# Nanobody design against UPF0125 protein KDG44_14005

The target was UPF0125 protein KDG44_14005 from Pseudomonadota, and the sequence used may be one domain of it. The binding site spanned a helix, the loop after it and neighbouring loops.

Target sequence: MRIQVELAWSPRAGEVQLLTLTLPQGATIADAIAKAVARGVWDSPPELAPAVWGRARDASHPLRDGDRLELLRPLAADPMEARRRRHRGARQAKK

Starting nanobody (VHH): QVQLVESGGGLVQAGGSLRLSCAASGFTSSIILGGWYRQAPGKEREFVAAILMGGGTTYYADSVKGRFTISRDNAKNTVYLQMNSLKPEDTAVYYCAVLVSSPERPYWYSFYWGQGTQVTVSS

Residues are numbered sequentially along each chain, without an antibody numbering scheme. The target's helix presented Ala30, Asp31, Ile33, Ala34, Lys35, Val37 and Ala38, while its loops supplied Pro45 to Pro50, Ala56 to Ala59, and Pro74.

Nothing was measured in the laboratory: all structures and changes in binding are model predictions. Each round mutated the baseline, the best design up to that point. Mutations always refer to the nanobody.

## Round 1

L52K + Y107H changed CDR2 Leu52, which lay against the target's Ala30, Asp31 and Ala34, and CDR3 Tyr107, which covered its Ala56, Arg57 and Asp58. The pair was predicted to impair binding and was dropped.

Lys52 made a salt bridge with target Asp31 and a hydrogen bond to Thr28, and His107 hydrogen-bonded to target Asp58. However, the nanobody's Tyr59 left target Lys35 and Ala38. The new polar bonds may not have repaid the lost helix packing.

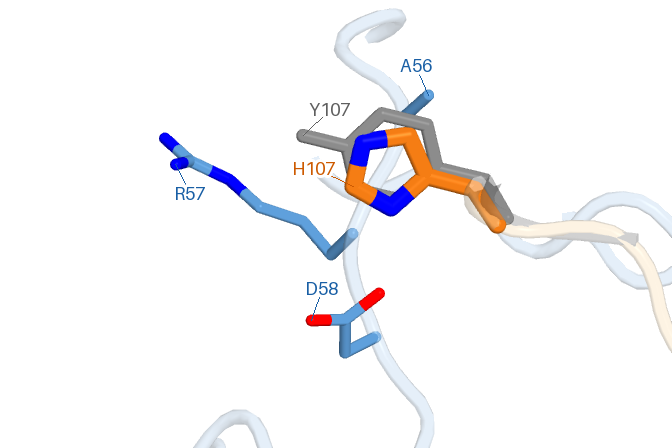
Y107H beside target Ala56, Arg57 and Asp58, with the old side chain gray, the new one orange and target residues blue. In every panel, a dashed line is a polar contact in that particular model; a bond that most other predictions lack is treated as absent in the text.

## Round 2

Y107L + S110H replaced the same tyrosine along with CDR3 Ser110, which hydrogen-bonded to target Glu47. Predicted binding was essentially unchanged, and the baseline stayed.

Leu107 kept the tyrosine's partners, suggesting that a ring was unnecessary there. His110 gave up the hydrogen bond but rested on target Pro46 and Glu47. The nanobody's Phe111 and Trp113 left target Pro45, while Phe111 gained a backbone bond to Pro46, so gains and losses may have cancelled.

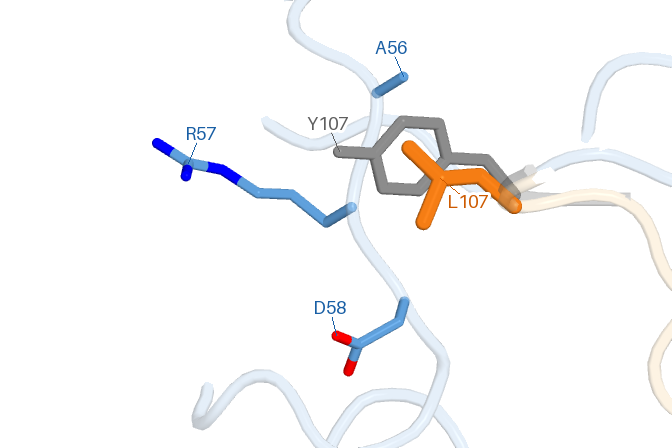
Y107L with target Ala56, Arg57 and Asp58.

## Round 3

L33M + Y109R altered CDR1 Leu33, which touched target Ala34, and CDR3 Tyr109. That tyrosine lay against the target's Pro50, Asp58 and Ala59, paired backbone to backbone with Leu48, and hydrogen-bonded to the Ala59 backbone. Predicted binding was sharply reduced, and the variant was discarded.

No reliable complex emerged. A flexible, charged arginine may have been a poor substitute for a snugly seated ring, though methionine could also have contributed.

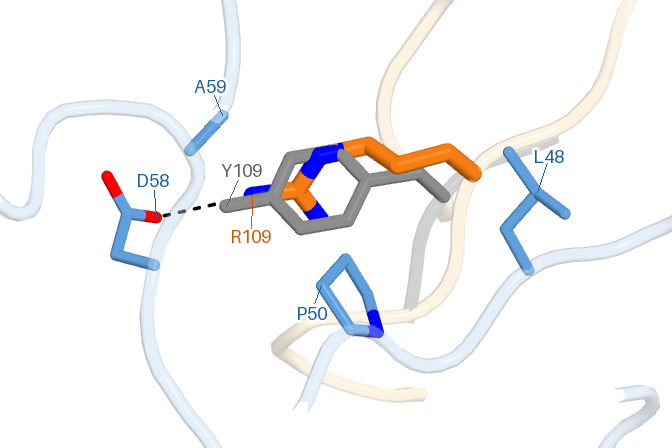
Y109R with target Leu48, Pro50, Asp58 and Ala59.

## Round 4

L52F + Y109S enlarged the leucine facing the target helix and shrank the tyrosine beside target Pro50 and Ala59. This design was predicted to bind far more weakly and was set aside.

Its placement on the target was uncertain. Crowding at the helix and lost ring packing were both plausible causes.

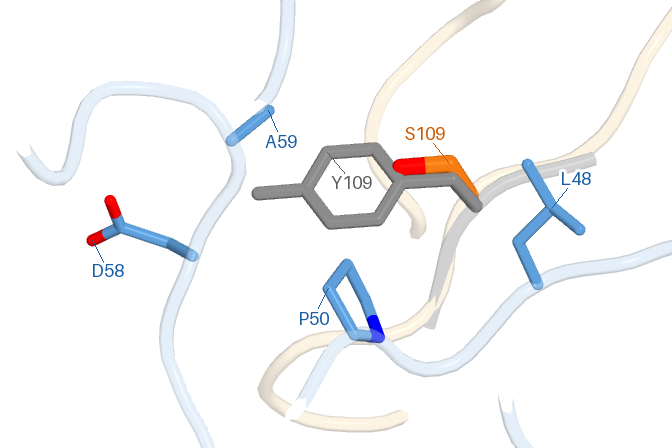
Y109S with target Leu48, Pro50, Asp58 and Ala59.

## Round 5

Y107W + W108G changed adjacent CDR3 residues: Tyr107, over target Ala56 to Asp58, and Trp108, against target Ala49 and Pro74. The mutations were predicted to impair binding, so neither was kept.

Trp107 retained the existing contacts, but Gly108 only grazed target Leu48. Although the nanobody's Arg105 moved onto target Pro74, glycine probably left that patch underfilled and may have loosened the loop.

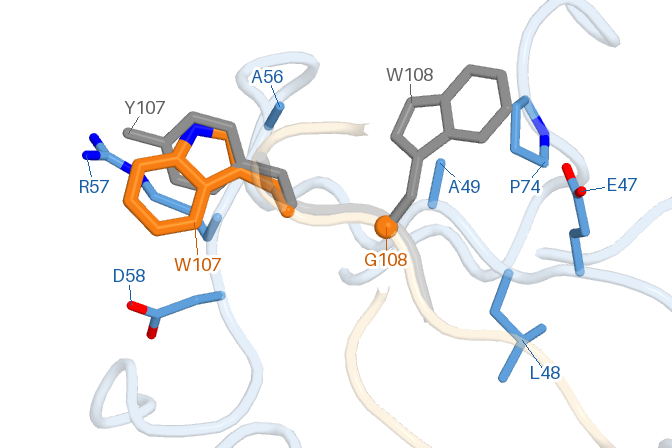
Y107W + W108G with target Glu47 to Ala49, Ala56 to Asp58, and Pro74.

## Round 6

Y109F + F111Y removed the hydroxyl from Tyr109, which bonded to the target's Ala59 backbone, and added one to CDR3 Phe111, which rested on target Pro45. Predicted binding fell steeply, leaving the baseline in place.

Both rings kept their packing, but the bond to target Ala59 disappeared. That loss, or a hydroxyl in nonpolar surroundings at 111, could have been costly, though the contacts hardly explained so large a drop.

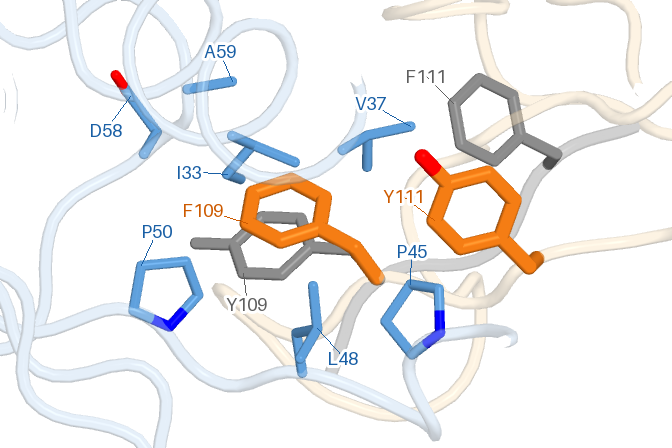
Y109F + F111Y with target Ile33, Val37, Pro45, Leu48, Pro50, Asp58 and Ala59.

## Round 7

I32V + Y107R shortened CDR1 Ile32, which only brushed target Ala30 and Ala59, and put a charge in place of the ring over target Ala56 to Asp58. Predicted binding stayed about level, and the baseline was retained.

Val32 remained peripheral, and Arg107 covered the same stretch without forming a salt bridge to target Asp58. Position 107 appeared to accept quite different side chains.

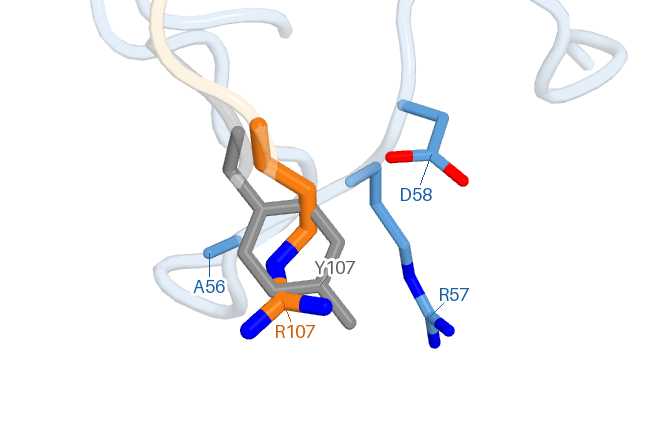
Y107R with target Ala56, Arg57 and Asp58.

## Round 8

L52K + Y109S combined mutations of the leucine on target Ala30, Asp31 and Ala34 and the tyrosine on target Pro50, Asp58 and Ala59. The variant was predicted to bind more weakly and was not adopted.

Lys52 again bonded to target Thr28 and Asp31. Ser109 preserved the backbone pairing with target Leu48 but lost every side-chain contact, a likely cost. The decline was milder than in round 4, suggesting that Ser109 was better tolerated alongside lysine at 52 than phenylalanine.

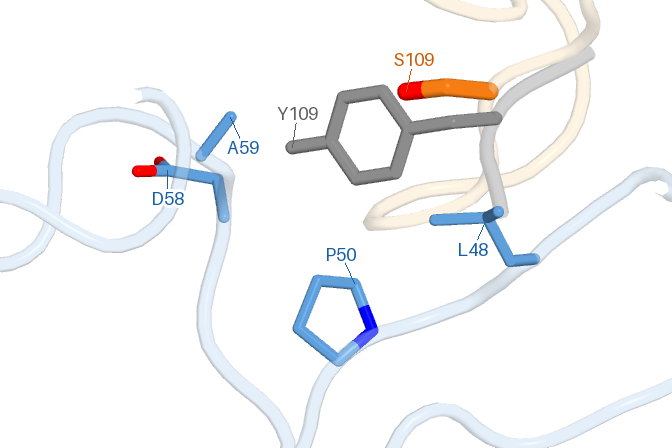
Y109S with target Leu48, Pro50, Asp58 and Ala59.

## Round 9

Y59K + Y107L replaced CDR2 Tyr59, which lay across target Ala34, Lys35 and Ala38, and Tyr107, over target Ala56 to Asp58. The pair was predicted to impair binding severely and was rejected.

Leu107 held its contacts, whereas Lys59 scarcely reached target Lys35. The nanobody also lost its Ser110 bond to target Glu47 and its Trp113 contact with Pro45. With Leu107 tolerated in round 2, the likelier cause was lysine, which removed helix packing and brought like charges together.

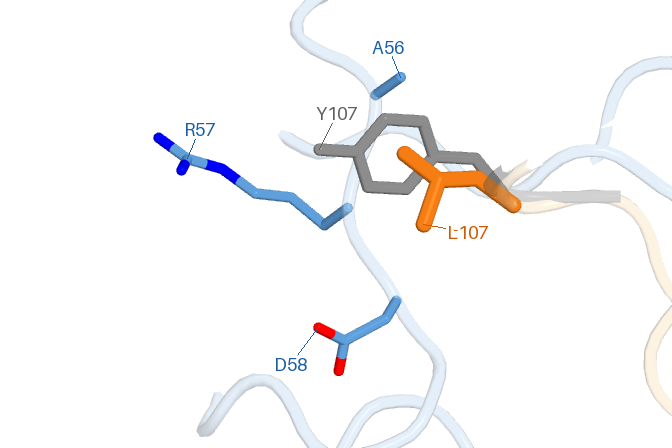
Y107L with target Ala56, Arg57 and Asp58.

## Round 10

Y59F + F111E took the hydroxyl off the tyrosine on the target helix and substituted an acid for the ring on target Pro45. Predicted binding was greatly reduced, and the baseline stood.

The model found no dependable binding arrangement. Glutamate, the more drastic change, would have placed a charge against a nonpolar patch near target Glu47, making it the likelier cause.

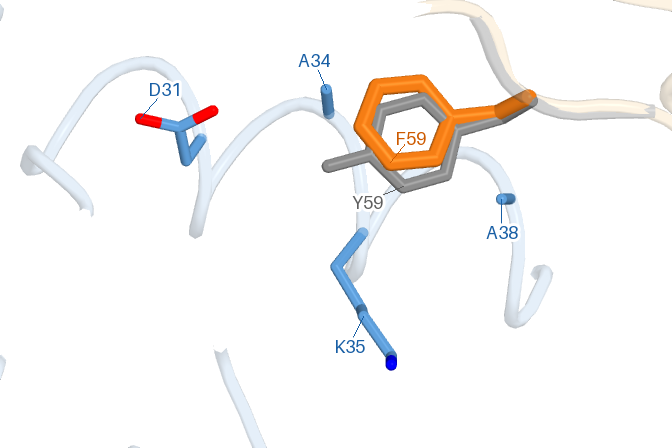
Y59F with target Asp31, Ala34, Lys35 and Ala38, the variant overlaid on the earlier design's pose.

## Round 11

L52V + F111W trimmed the leucine on target Ala30, Asp31 and Ala34 and enlarged the ring on target Pro45. Predicted binding was improved, and this design became the baseline.

Trp111 reached target Val37 as well as Pro45 and hydrogen-bonded to the Pro46 backbone. Val52 kept target Ala30 and Asp31, while the nanobody's Ile32 settled against Ala30 and Ala59. The indole's broad face and NH donor plausibly suited this patch, and valine may have allowed a closer fit, but their contributions were not separated.

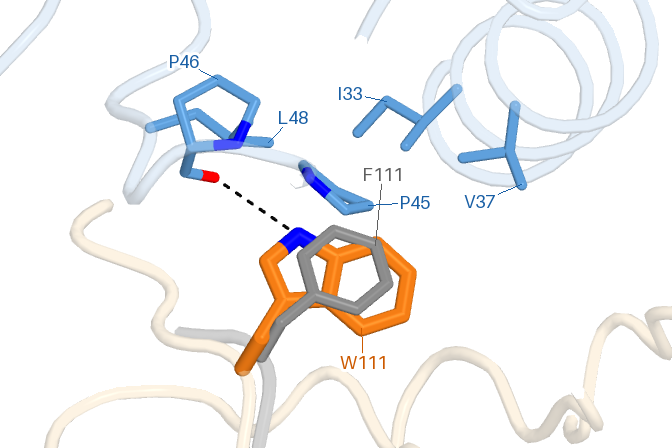
F111W with target Ile33, Val37, Pro45, Pro46 and Leu48.

## Round 12

R105Q + Y107L changed CDR3 Arg105, in slight contact with target Pro74, and Tyr107, over target Ala56 to Asp58. Predicted binding barely moved, so neither mutation was carried forward.

Gln105 merely skimmed target Glu81, and Leu107 kept Ala56 and Asp58 while losing Arg57. Neither position seemed to demand its original side chain.

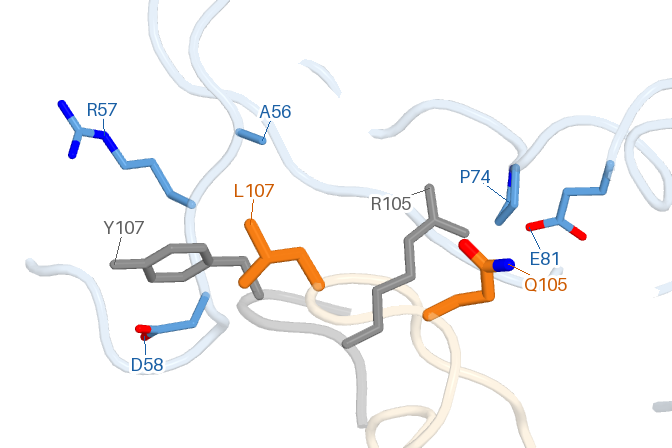
R105Q + Y107L with target Ala56, Arg57, Asp58, Pro74 and Glu81.

## Round 13

L99K + Y109T replaced CDR3 Leu99, which touched target Ile33, and Tyr109, with its packing and bonds around target Leu48, Pro50 and Ala59. The design was predicted to bind much more weakly and was abandoned.

Both new residues made only glancing contact, Lys99 with target Leu48 and Thr109 with Glu47. Even the backbone pairing at 109 was gone. Losing nonpolar packing at both positions probably unseated this part of CDR3.

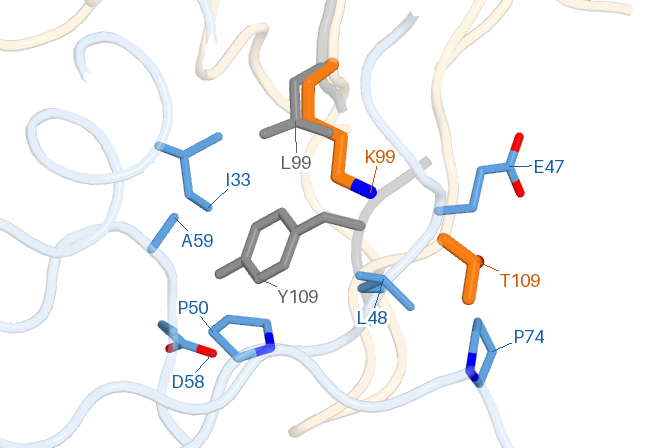
L99K + Y109T with target Ile33, Glu47, Leu48, Pro50, Asp58, Ala59 and Pro74.

## Round 14

L33S + V52M changed Leu33, against target Ala34, and Val52, against target Ala30 and Asp31. A large reduction in binding was predicted, and the baseline was kept.

The complex could not be modelled with confidence. Serine may have removed nonpolar cover from the helix, or the longer methionine may have fitted it poorly.

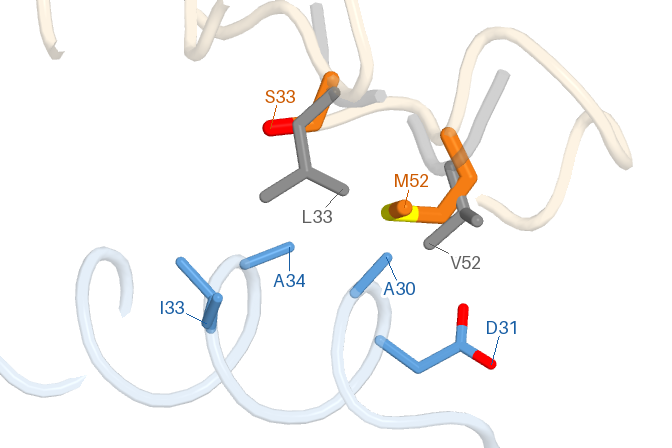
L33S + V52M with target Ala30, Asp31, Ile33 and Ala34.

## Round 15

L33I + W108I put isoleucine in place of Leu33, on target Ala34, and Trp108, which by then lay against target Glu47 and Pro74. The variant was predicted to bind more tightly and became the baseline.

The nanobody's Ile33 touched both Ile33 and Ala34 of the target, while Ile108 added target Ala49 to the tryptophan's partners. Compact, branched side chains may have fitted both surfaces better, though either mutation could have driven the gain.

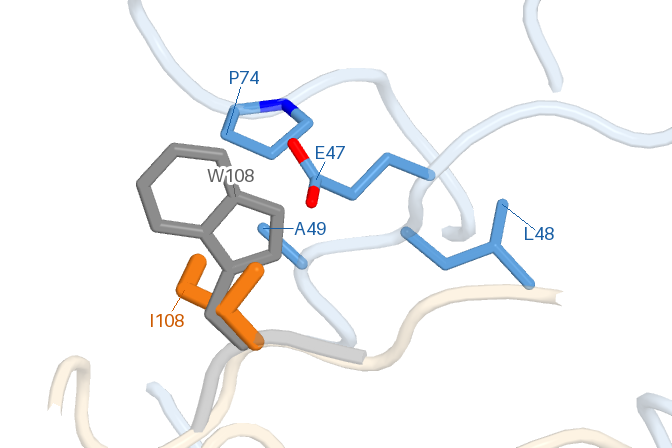
W108I with target Glu47, Leu48, Ala49 and Pro74.

## Round 16

Y59F + L99F changed Tyr59, which covered target Ala34, Lys35 and Ala38 and now hydrogen-bonded to the Asp31 backbone, and Leu99, on target Ile33. Predicted binding was about the same, and the baseline remained.

Phe59 kept the packing without the hydrogen bond, Phe99 added target Leu48, and the nanobody's Val52 lost target Asp31. The ring at 59 seemed more important than its hydroxyl, consistent with Glu111 causing the drop in round 10, although Phe99 might have masked a cost.

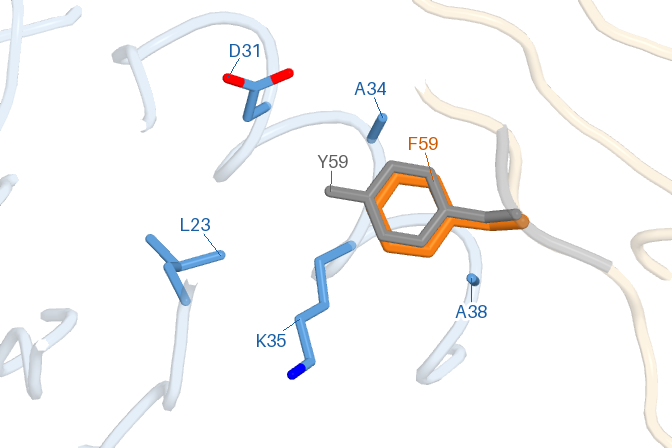
Y59F with target Leu23, Asp31, Ala34, Lys35 and Ala38.

## The final design

The best design came from round 15 and carried L33I + L52V + W108I + F111W. It had a confidently modelled interface and was predicted to bind far more tightly than the starting nanobody.

Final sequence: QVQLVESGGGLVQAGGSLRLSCAASGFTSSIIIGGWYRQAPGKEREFVAAIVMGGGTTYYADSVKGRFTISRDNAKNTVYLQMNSLKPEDTAVYYCAVLVSSPERPYIYSWYWGQGTQVTVSS

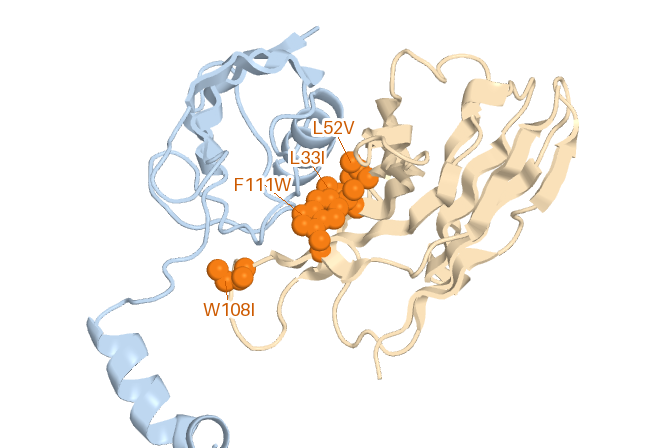
The final complex, with the target pale blue, the nanobody pale orange and side chains differing from the start as orange spheres.

## What the predictions favored

Along the target helix, the predictions favored compact, branched nonpolar residues at nanobody positions 33 and 52, a ring at 59, and leucine or phenylalanine at 99. Framework Phe47 and Trp113, never mutated, covered the target's Val37 and Ala38, and its Pro45, respectively.

Against the target loops, they favored Tyr109, Trp111 and Ile108, with the tyrosine and tryptophan each combining packing with a hydrogen bond to the target backbone. Every variant replacing Tyr109 had weaker predicted binding, though each carried a second mutation. Nanobody positions 32, 105, 107 and 110 appeared more tolerant.

The predictions argued against lysine at nanobody positions 52, 59 or 99, glutamate at 111, glycine at 108, serine or methionine at 33, and bulkier residues at 52. These preferences were inferred from paired mutations, but together they favored close nonpolar packing and hydrogen bonds to the target backbone over added charge.